Biochemist: A glutamate on a strand of ThiS, the thiamine biosynthesis protein from Eubacteriales, lies right against our nanobody's CDR3 loop. What surrounds it?

The target: MEIILNGEKETVAGDTTVSGLLAGLELNPDIVTVSLNGRMLAREAFAASSLQPGDRVDIILFMGGGL

The starting nanobody: EVQLQASGGGLVQAGGSLRLSCAASGRTLSLRSTAWFRQAPGKEREFVTAISRRSGSTSYTDSVKGRFTISRDNAKNTVYLEMNSLKPEDTAVYYCATTIYNGLDYLANEENFYYWGQGTQVTVSS

Predicted structure:
């Protein structure tokens, strides 16, 4: 299925969750903020939030010093 | 933990060649777009070239087109920058960086990059 990730088309597997998207991109969920269709998504909801075709996902990584 | 290692810099004469490497541990570079930026003494850091994660499409700043080539070796988890026909104005510290953005316009903007390598010095003598 096709979603909009950070303003760009992205192809993901059917039944992809927000957690699955982050894992497939090798992104640590503890260092990101995720917005789904314009709404901030709580980290606790990542695993239960299934993506739909045309969903808009915005991922922002925290810029940490010293790692 | 992710580390990017930029290497391969050195001193060369004008017209010479160098190959820079950007290697990663703990991160699969084929899942990232990679860009090279450079900073000459007393100047702001500028975009040099990028390779998109999704398409493998490349872009180059005008001053290096035809002389520099970016490539990715997924087996070695390394991105290369081949620099030919080097000029004194190419003298700079070269940095590699990665992001999840795909669009080449986004990759020219250093604010879109979250993981940066240590720089490697390239000096081109006249």
């Amino acid at each position: 299925m096709e979603i909009i990730l950070n303003g760009e088309k992205e192809t993901v597997a059917g039944d992809t969750t927000v957690s699955g998207l982050l894992a497939g991109l090798e992104l640590n969920p503890d260092i990101v903020t995720v917005s789904l269709n314009g709404r901030m998504l709580a980290r606790e909801a990542f695993a239960a939030s299934s993506l739909q075709p045309g969903d808009r996902v915005d991922i922002i990584l925290f810029m940490g010093g010293g790692l | 933990e992710v580390q990017l290692q930029a290497s391969g810099g050195g001193l060369v004469q004008a017209g010479g060649s160098l190959r820079l490497s950007c290697a990663a541990s703990g991160r699969t570079l084929s899942l990232r777009s990679t860009a090279w930026f450079r900073q000459a003494p007393g100047k702001e850091r500028e975009f040099v070239t990028a390779i998109s994660r999704r398409s493998g499409s490349t872009s180059y700043t005008d001053s290096v087109k035809g002389r520099f080539t970016i490539s990715r070796d997924n087996a070695k988890n390394t991105v290369y920058l081949e620099m030919n026909s080097l000029k004194p104005e190419d003298t700079a510290v070269y940095y590699c960086a990665t992001t999840i953005y795909n669009g080449l316009d986004y990759l020219a903007n250093e604010e879109n990059f979250y993981y940066w390598g240590q720089g490697t010095q390239v000096t081109v003598s006249s």

Structural biologist: That is target Glu8, numbering sequentially along each chain rather than by an antibody scheme. The site also offers acidic Glu10 and Glu26, and nonpolar Leu27, Ile59, Leu61 and Met63. Every structure and binding effect here is computed, not measured.

Biochemist: The template is our best nanobody so far, initially the starting one. What do Arg32 to Pro, Asn102 to Leu and Tyr114 to Leu do to it?

Structural biologist: Predicted binding is weaker, with no reliable pose. In the template, Arg32 in CDR1 hydrogen-bonds to the backbone of target Leu25 and Glu26, and Asn102 in CDR3 to target Glu10. Neither replacement side chain can do that. Tyr114, also in CDR3, rests on target Leu61, where leucine offers less surface.

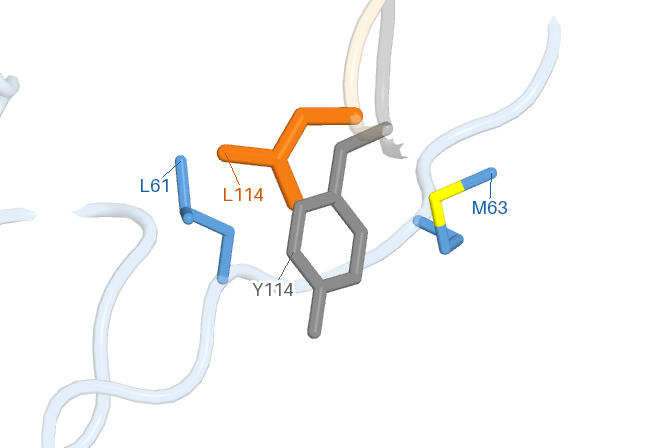
Tyr114 to Leu, overlaid on the template pose near target Leu61 and Met63, with the old side chain gray, the new orange and the target blue. Throughout, dashed lines are the polar contacts of just the one model drawn; some don't hold up in repeat predictions, and the text doesn't count them.

Biochemist: And Leu31 to Lys with Gly103 to Thr?

Structural biologist: The predicted effect is negative, and the placement uncertain. Leu31 lies against target Glu26, while Gly103 bonds through its backbone to target Glu8. Lysine might suit the acid, but a branched threonine may disturb that backbone pairing.

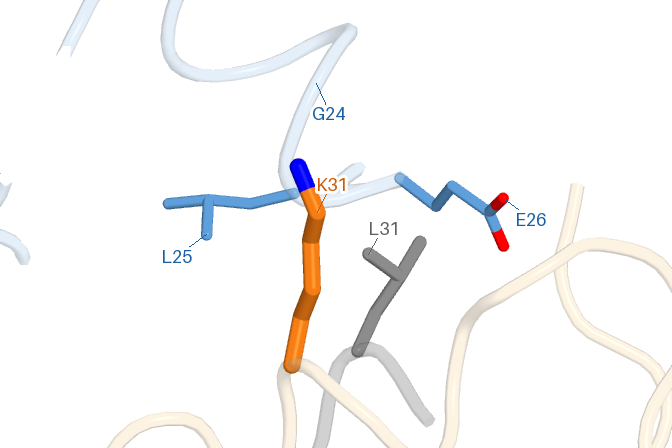
Leu31 to Lys beside target Gly24, Leu25 and Glu26.

Biochemist: What about Asn102 to Lys, Tyr106 to Arg and Tyr114 to Phe?

Structural biologist: Predicted affinity is higher, making this the template. Lys102 keeps the backbone bond to target Glu8, forms a salt bridge with Glu10 and bonds to Lys9's backbone, which binder Arg54 releases. Where tyrosine only packed on target Glu8, Arg106 adds a salt bridge and reaches Asn6's backbone. Phe114 touches target Leu67 as well as Leu61. Charge pairing plausibly helps, though the mutations share the credit.

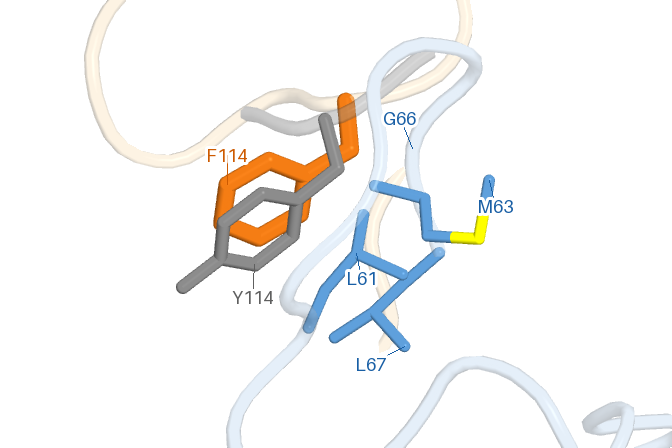
Tyr114 to Phe among target Leu61, Met63, Gly66 and Leu67.

Biochemist: How does Gly103 to His with Phe114 to Asn fare?

Structural biologist: It is much less likely to bind, by the model. No dependable pose emerges, but histidine may crowd target Glu8, and small, polar asparagine seems a poor partner for the target leucines that Phe114 covers.

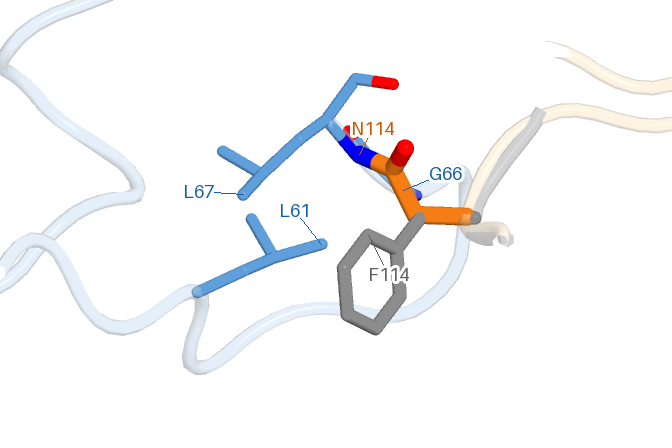
Phe114 to Asn, overlaid on the template pose near target Leu61 and Leu67.

Biochemist: Suppose we take Arg53 to Ala and Lys102 to Ser.

Structural biologist: Predicted binding is far weaker, without a trustworthy pose. Arg53 in CDR2 and Lys102 both form salt bridges with target Glu10, so these short, neutral replacements presumably leave that acid unpaired.

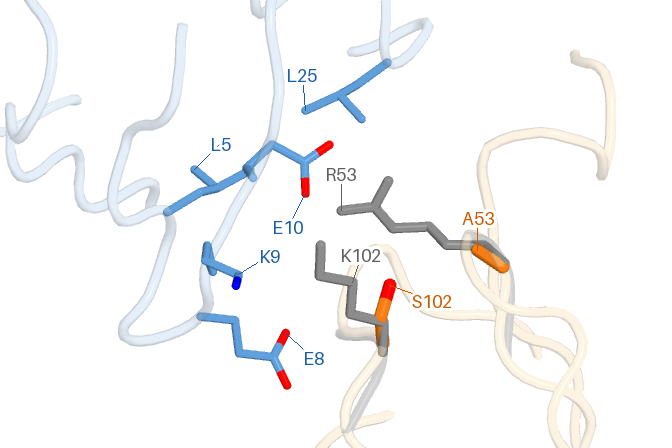
Arg53 to Ala and Lys102 to Ser, overlaid on the template pose near target Glu8, Lys9 and Glu10.

Biochemist: Tyr101 to Ile and Phe114 to Trp?

Structural biologist: The pair is predicted to improve binding greatly, and is carried forward. Trp114 keeps target Leu61 and trades Leu67 for Ile59 and Leu27, which binder Ile100 no longer touches. Ile101 only grazes target Asn6 and Glu8, whereas tyrosine rested on Asn6. The broad indole probably covers the nonpolar patch better, although the smaller residue at 101 may contribute.

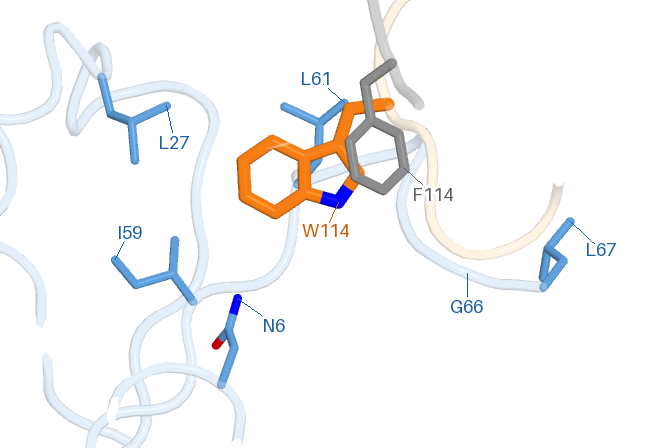
Phe114 to Trp among target Leu27, Ile59, Leu61 and Leu67.

Biochemist: What follows from Arg53 to Val and Lys102 to Thr?

Structural biologist: Predicted affinity is much lower, and the pose is unresolved. Again, neither replacement has the reach or charge to pair with target Glu10.

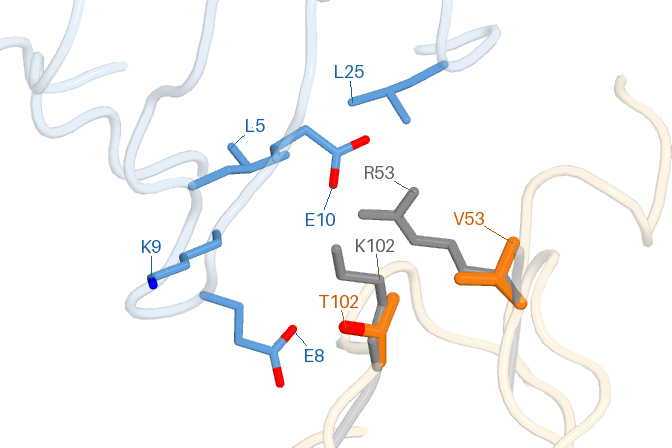
Arg53 to Val and Lys102 to Thr, overlaid on the template pose near target Glu8, Lys9 and Glu10.

Biochemist: And Thr28 to Ser with Tyr115 to Pro?

Structural biologist: This design is predicted to impair binding. Ser28 in CDR1 preserves threonine's hydrogen bonds to target Glu26. But Pro115 gives up tyrosine's contact with target Leu61, and neighboring Trp114 slips off target Leu27 and Ile59, making proline the likelier cause.

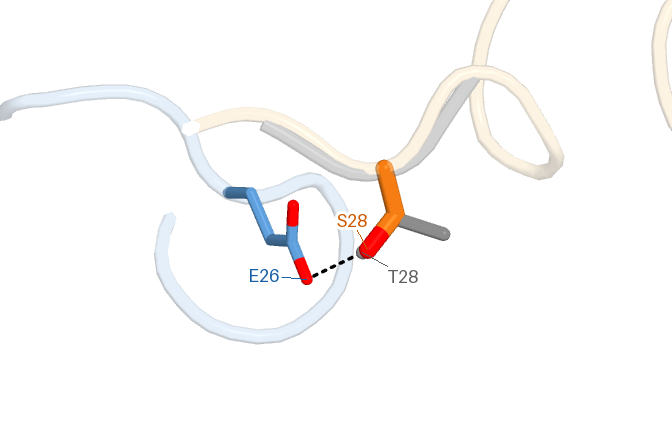
Thr28 to Ser beside target Glu26.

Biochemist: How about Arg27 to Gln and Thr28 to Asn?

Structural biologist: The predicted effect is positive, so this becomes the template. Gln27 loses arginine's bond to the backbone of target Glu26, and Asn28 merely brushes that glutamate, where threonine hydrogen-bonded to it. The contacts do not explain the gain.

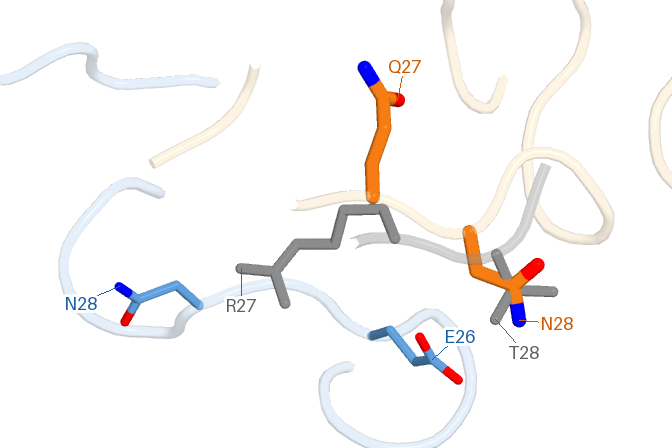
Binder Arg27 to Gln and Thr28 to Asn near the target's Glu26 and Asn28.

Biochemist: Now Gly103 to Asn, Arg106 to Phe and Tyr115 to Ser?

Structural biologist: Predicted binding is much weaker. Asn103 retains the backbone bond to target Glu8, but Phe106 loses arginine's links to target Glu8 and Asn6, and Ser115 leaves target Leu61 and Met63. Both charge pairing and nonpolar packing appear to suffer.

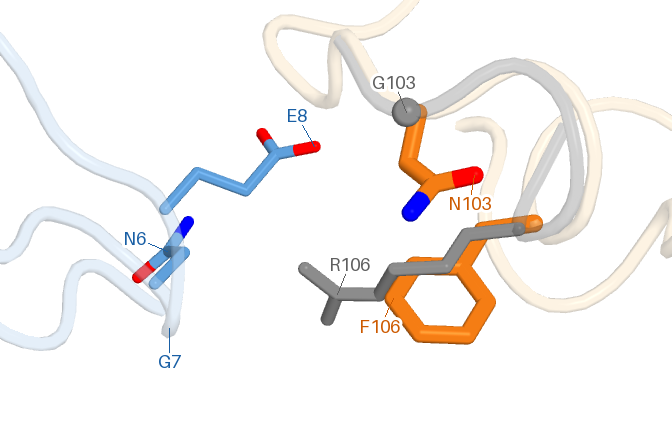
Gly103 to Asn and Arg106 to Phe near target Asn6, Gly7 and Glu8.

Biochemist: What happens with Arg53 to Val, Gly103 to Asp and Arg106 to Phe?

Structural biologist: The predicted effect is strongly negative, with no credible pose. The arginines that pair with target Glu10 and Glu8 are gone, and an added acid probably repels that strand.

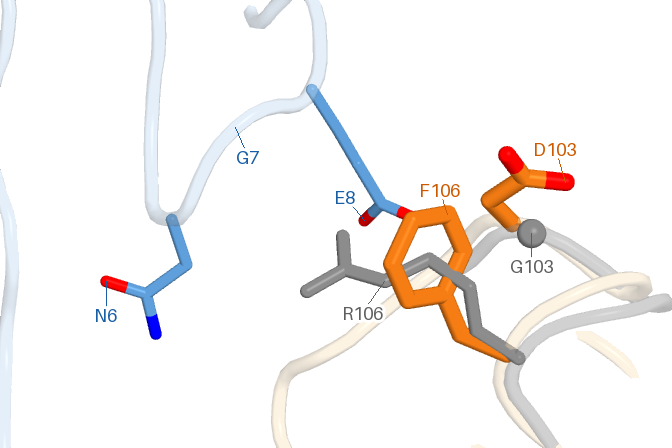
Gly103 to Asp and Arg106 to Phe, overlaid on the template pose near target Asn6, Gly7 and Glu8.

Biochemist: And Asn28 to Asp with Tyr115 to Asp?

Structural biologist: By the model, that design is less likely to bind. Asp28 brings a like charge close to target Glu26, and Asp115 abandons the packing on target Leu61 and Met63. Either could be responsible.

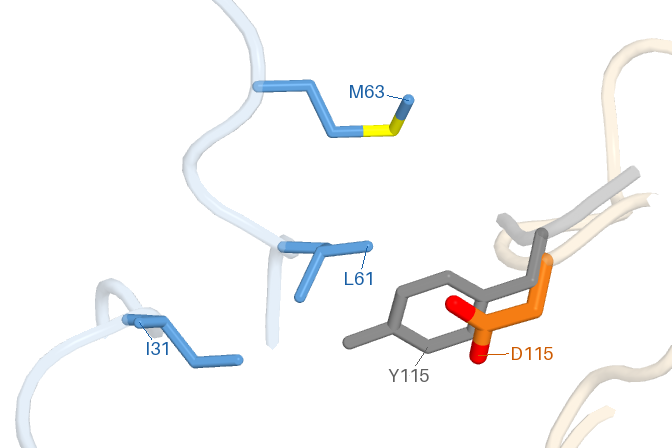
Tyr115 to Asp near target Ile31, Leu61 and Met63.

Biochemist: Leu31 to Glu, Arg32 to Val and Arg53 to Gly?

Structural biologist: Together they are predicted to impair binding severely, and no pose is convincing. Glutamate replaces a leucine nestled against target Leu25 and acidic Glu26, valine cannot supply arginine's bonds to their backbone, and glycine cannot bridge to target Glu10.

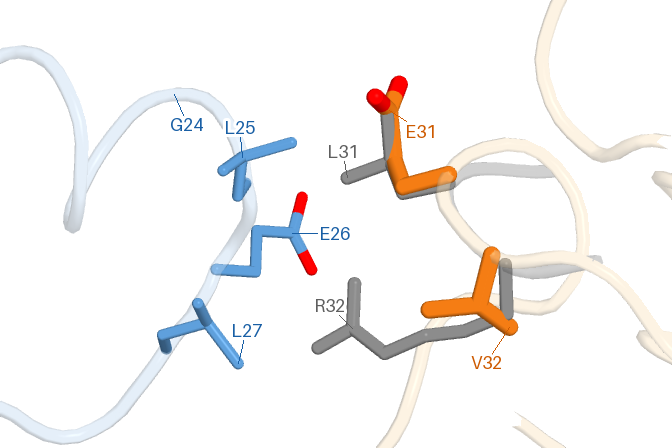
Leu31 to Glu and Arg32 to Val, overlaid on the template pose near target Leu25 and Glu26.

Biochemist: What of Arg32 to Tyr, Trp114 to Glu and Tyr115 to Glu?

Structural biologist: Predicted affinity is far lower. Tyr32 keeps the bond to target Leu25 and packs on Leu27, but loses Glu26. Of tryptophan's partners, Glu114 retains only target Leu61, and Glu115 makes no lasting contact. Acids seem ill suited to this greasy surface.

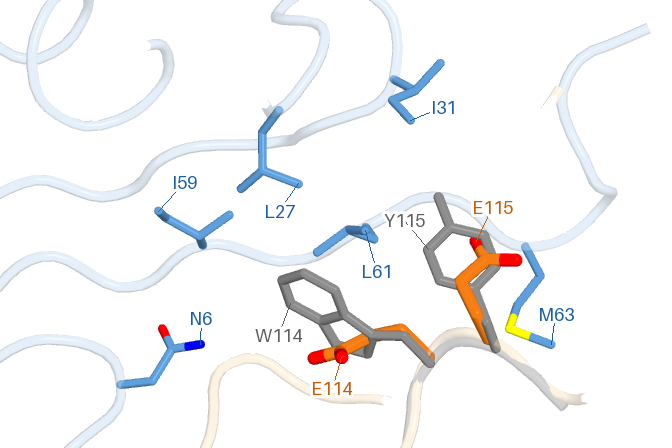
Trp114 to Glu and Tyr115 to Glu near target Leu27, Ile59, Leu61 and Met63.

Biochemist: And Ile101 to Phe with Trp114 to Tyr?

Structural biologist: Here predicted binding is much weaker. Phe101 sits more fully on target Asn6 and Glu8. Tyr114 keeps target Leu61 and hydrogen-bonds to Asn6 and Ile59's backbone, but stops packing on Leu27 and Ile59. Polar bonds may not replace that burial, or a ring at 101 may itself be unfavorable.

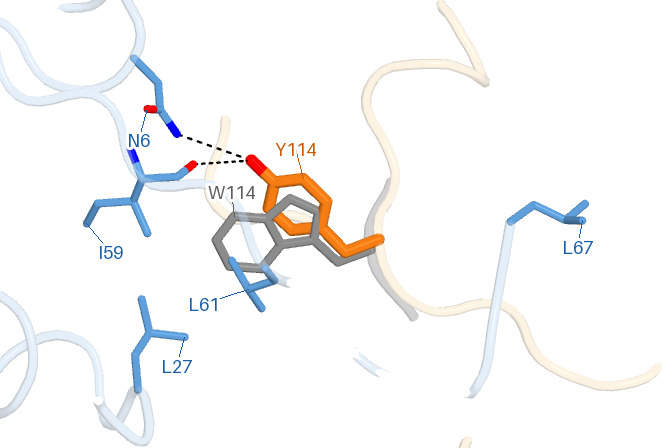
Trp114 to Tyr among target Asn6, Leu27, Ile59 and Leu61.

Biochemist: How do Arg32 to Asn, Gly103 to Ser and Tyr115 to His compare?

Structural biologist: The predicted effect is negative. Ser103 adds a hydrogen bond to target Glu8, but shorter Asn32 no longer reaches the target backbone, and His115 holds target Leu61 without Met63. Those losses may outweigh the new bond.

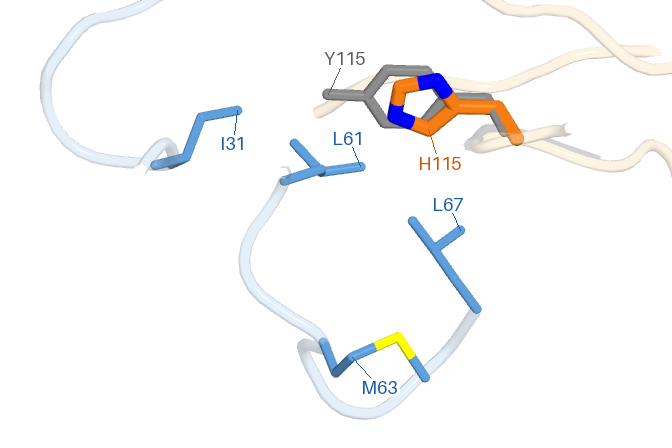
Tyr115 to His near target Leu61 and Met63.

Biochemist: Asn28 to Thr, Ile101 to Phe and Trp114 to Phe?

Structural biologist: The model makes this much less likely to bind. Thr28 regains its bonds to target Glu26, and Phe101 packs on target Asn6 and Glu8. However, Phe114 keeps only target Leu61, and binder Leu31 loses target Leu25. This largely reverses earlier favorable mutations, without separating their effects.

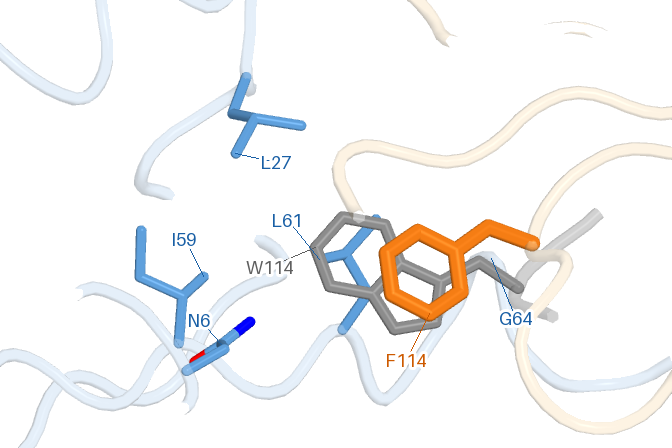
Trp114 to Phe near target Leu27, Ile59 and Leu61.

Biochemist: And Arg53 to Asn with Trp114 to Met?

Structural biologist: Predicted affinity is much lower. Asn53 loses the salt bridge to target Glu10, while binder Lys102 loses its packing on target Glu8 and its bond to Lys9. Met114 reaches target Leu27 and Leu61 but misses Ile59, so both regions probably loosen.

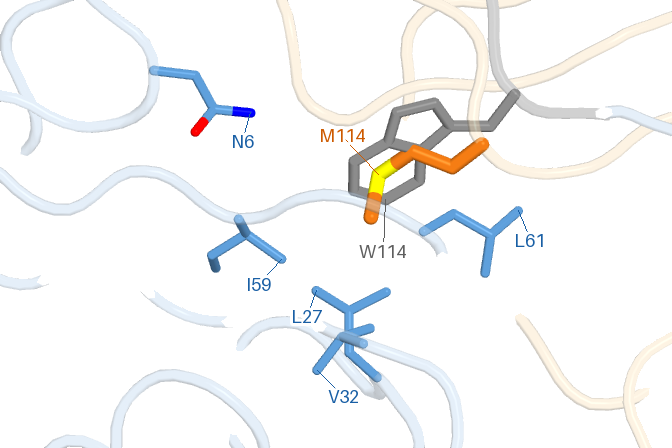
Trp114 to Met near target Leu27, Ile59 and Leu61.

Biochemist: Which design comes out best overall?

Structural biologist: The one carrying Gln27, Asn28, Ile101, Lys102, Arg106 and Trp114. Its predicted binding is far stronger than the starting nanobody's, with a confidently modelled interface.

Its sequence: EVQLQASGGGLVQAGGSLRLSCAASGQNLSLRSTAWFRQAPGKEREFVTAISRRSGSTSYTDSVKGRFTISRDNAKNTVYLEMNSLKPEDTAVYYCATTIIKGLDRLANEENFWYWGQGTQVTVSS

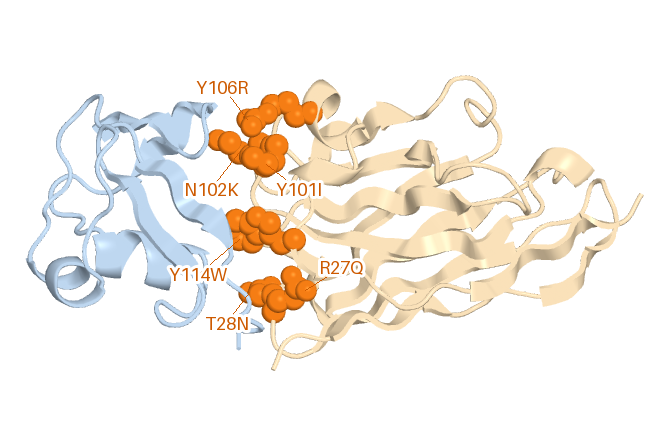
The final complex, with the target pale blue, the binder pale orange and side chains that differ from the start as orange spheres.

Biochemist: So what does this target want?

Structural biologist: The predictions favor long, positive side chains along its acidic strand: Arg53 and Lys102 for target Glu10, and Arg106 for target Glu8, with Gly103 pairing through its backbone. They favor large aromatics on the nonpolar patch: Trp114 over target Leu27, Ile59 and Leu61, and Tyr115 over Leu61 and Met63. Leu31 and Arg32 hold target Leu25 and Glu26.

They disfavor acids facing the glutamates or the nonpolar patch, neutral replacements for the salt bridges, smaller residues at 114 or 115, and possibly rings at 101 or side chains at 103. Since mutations always come in groups, each single-position preference remains an inference.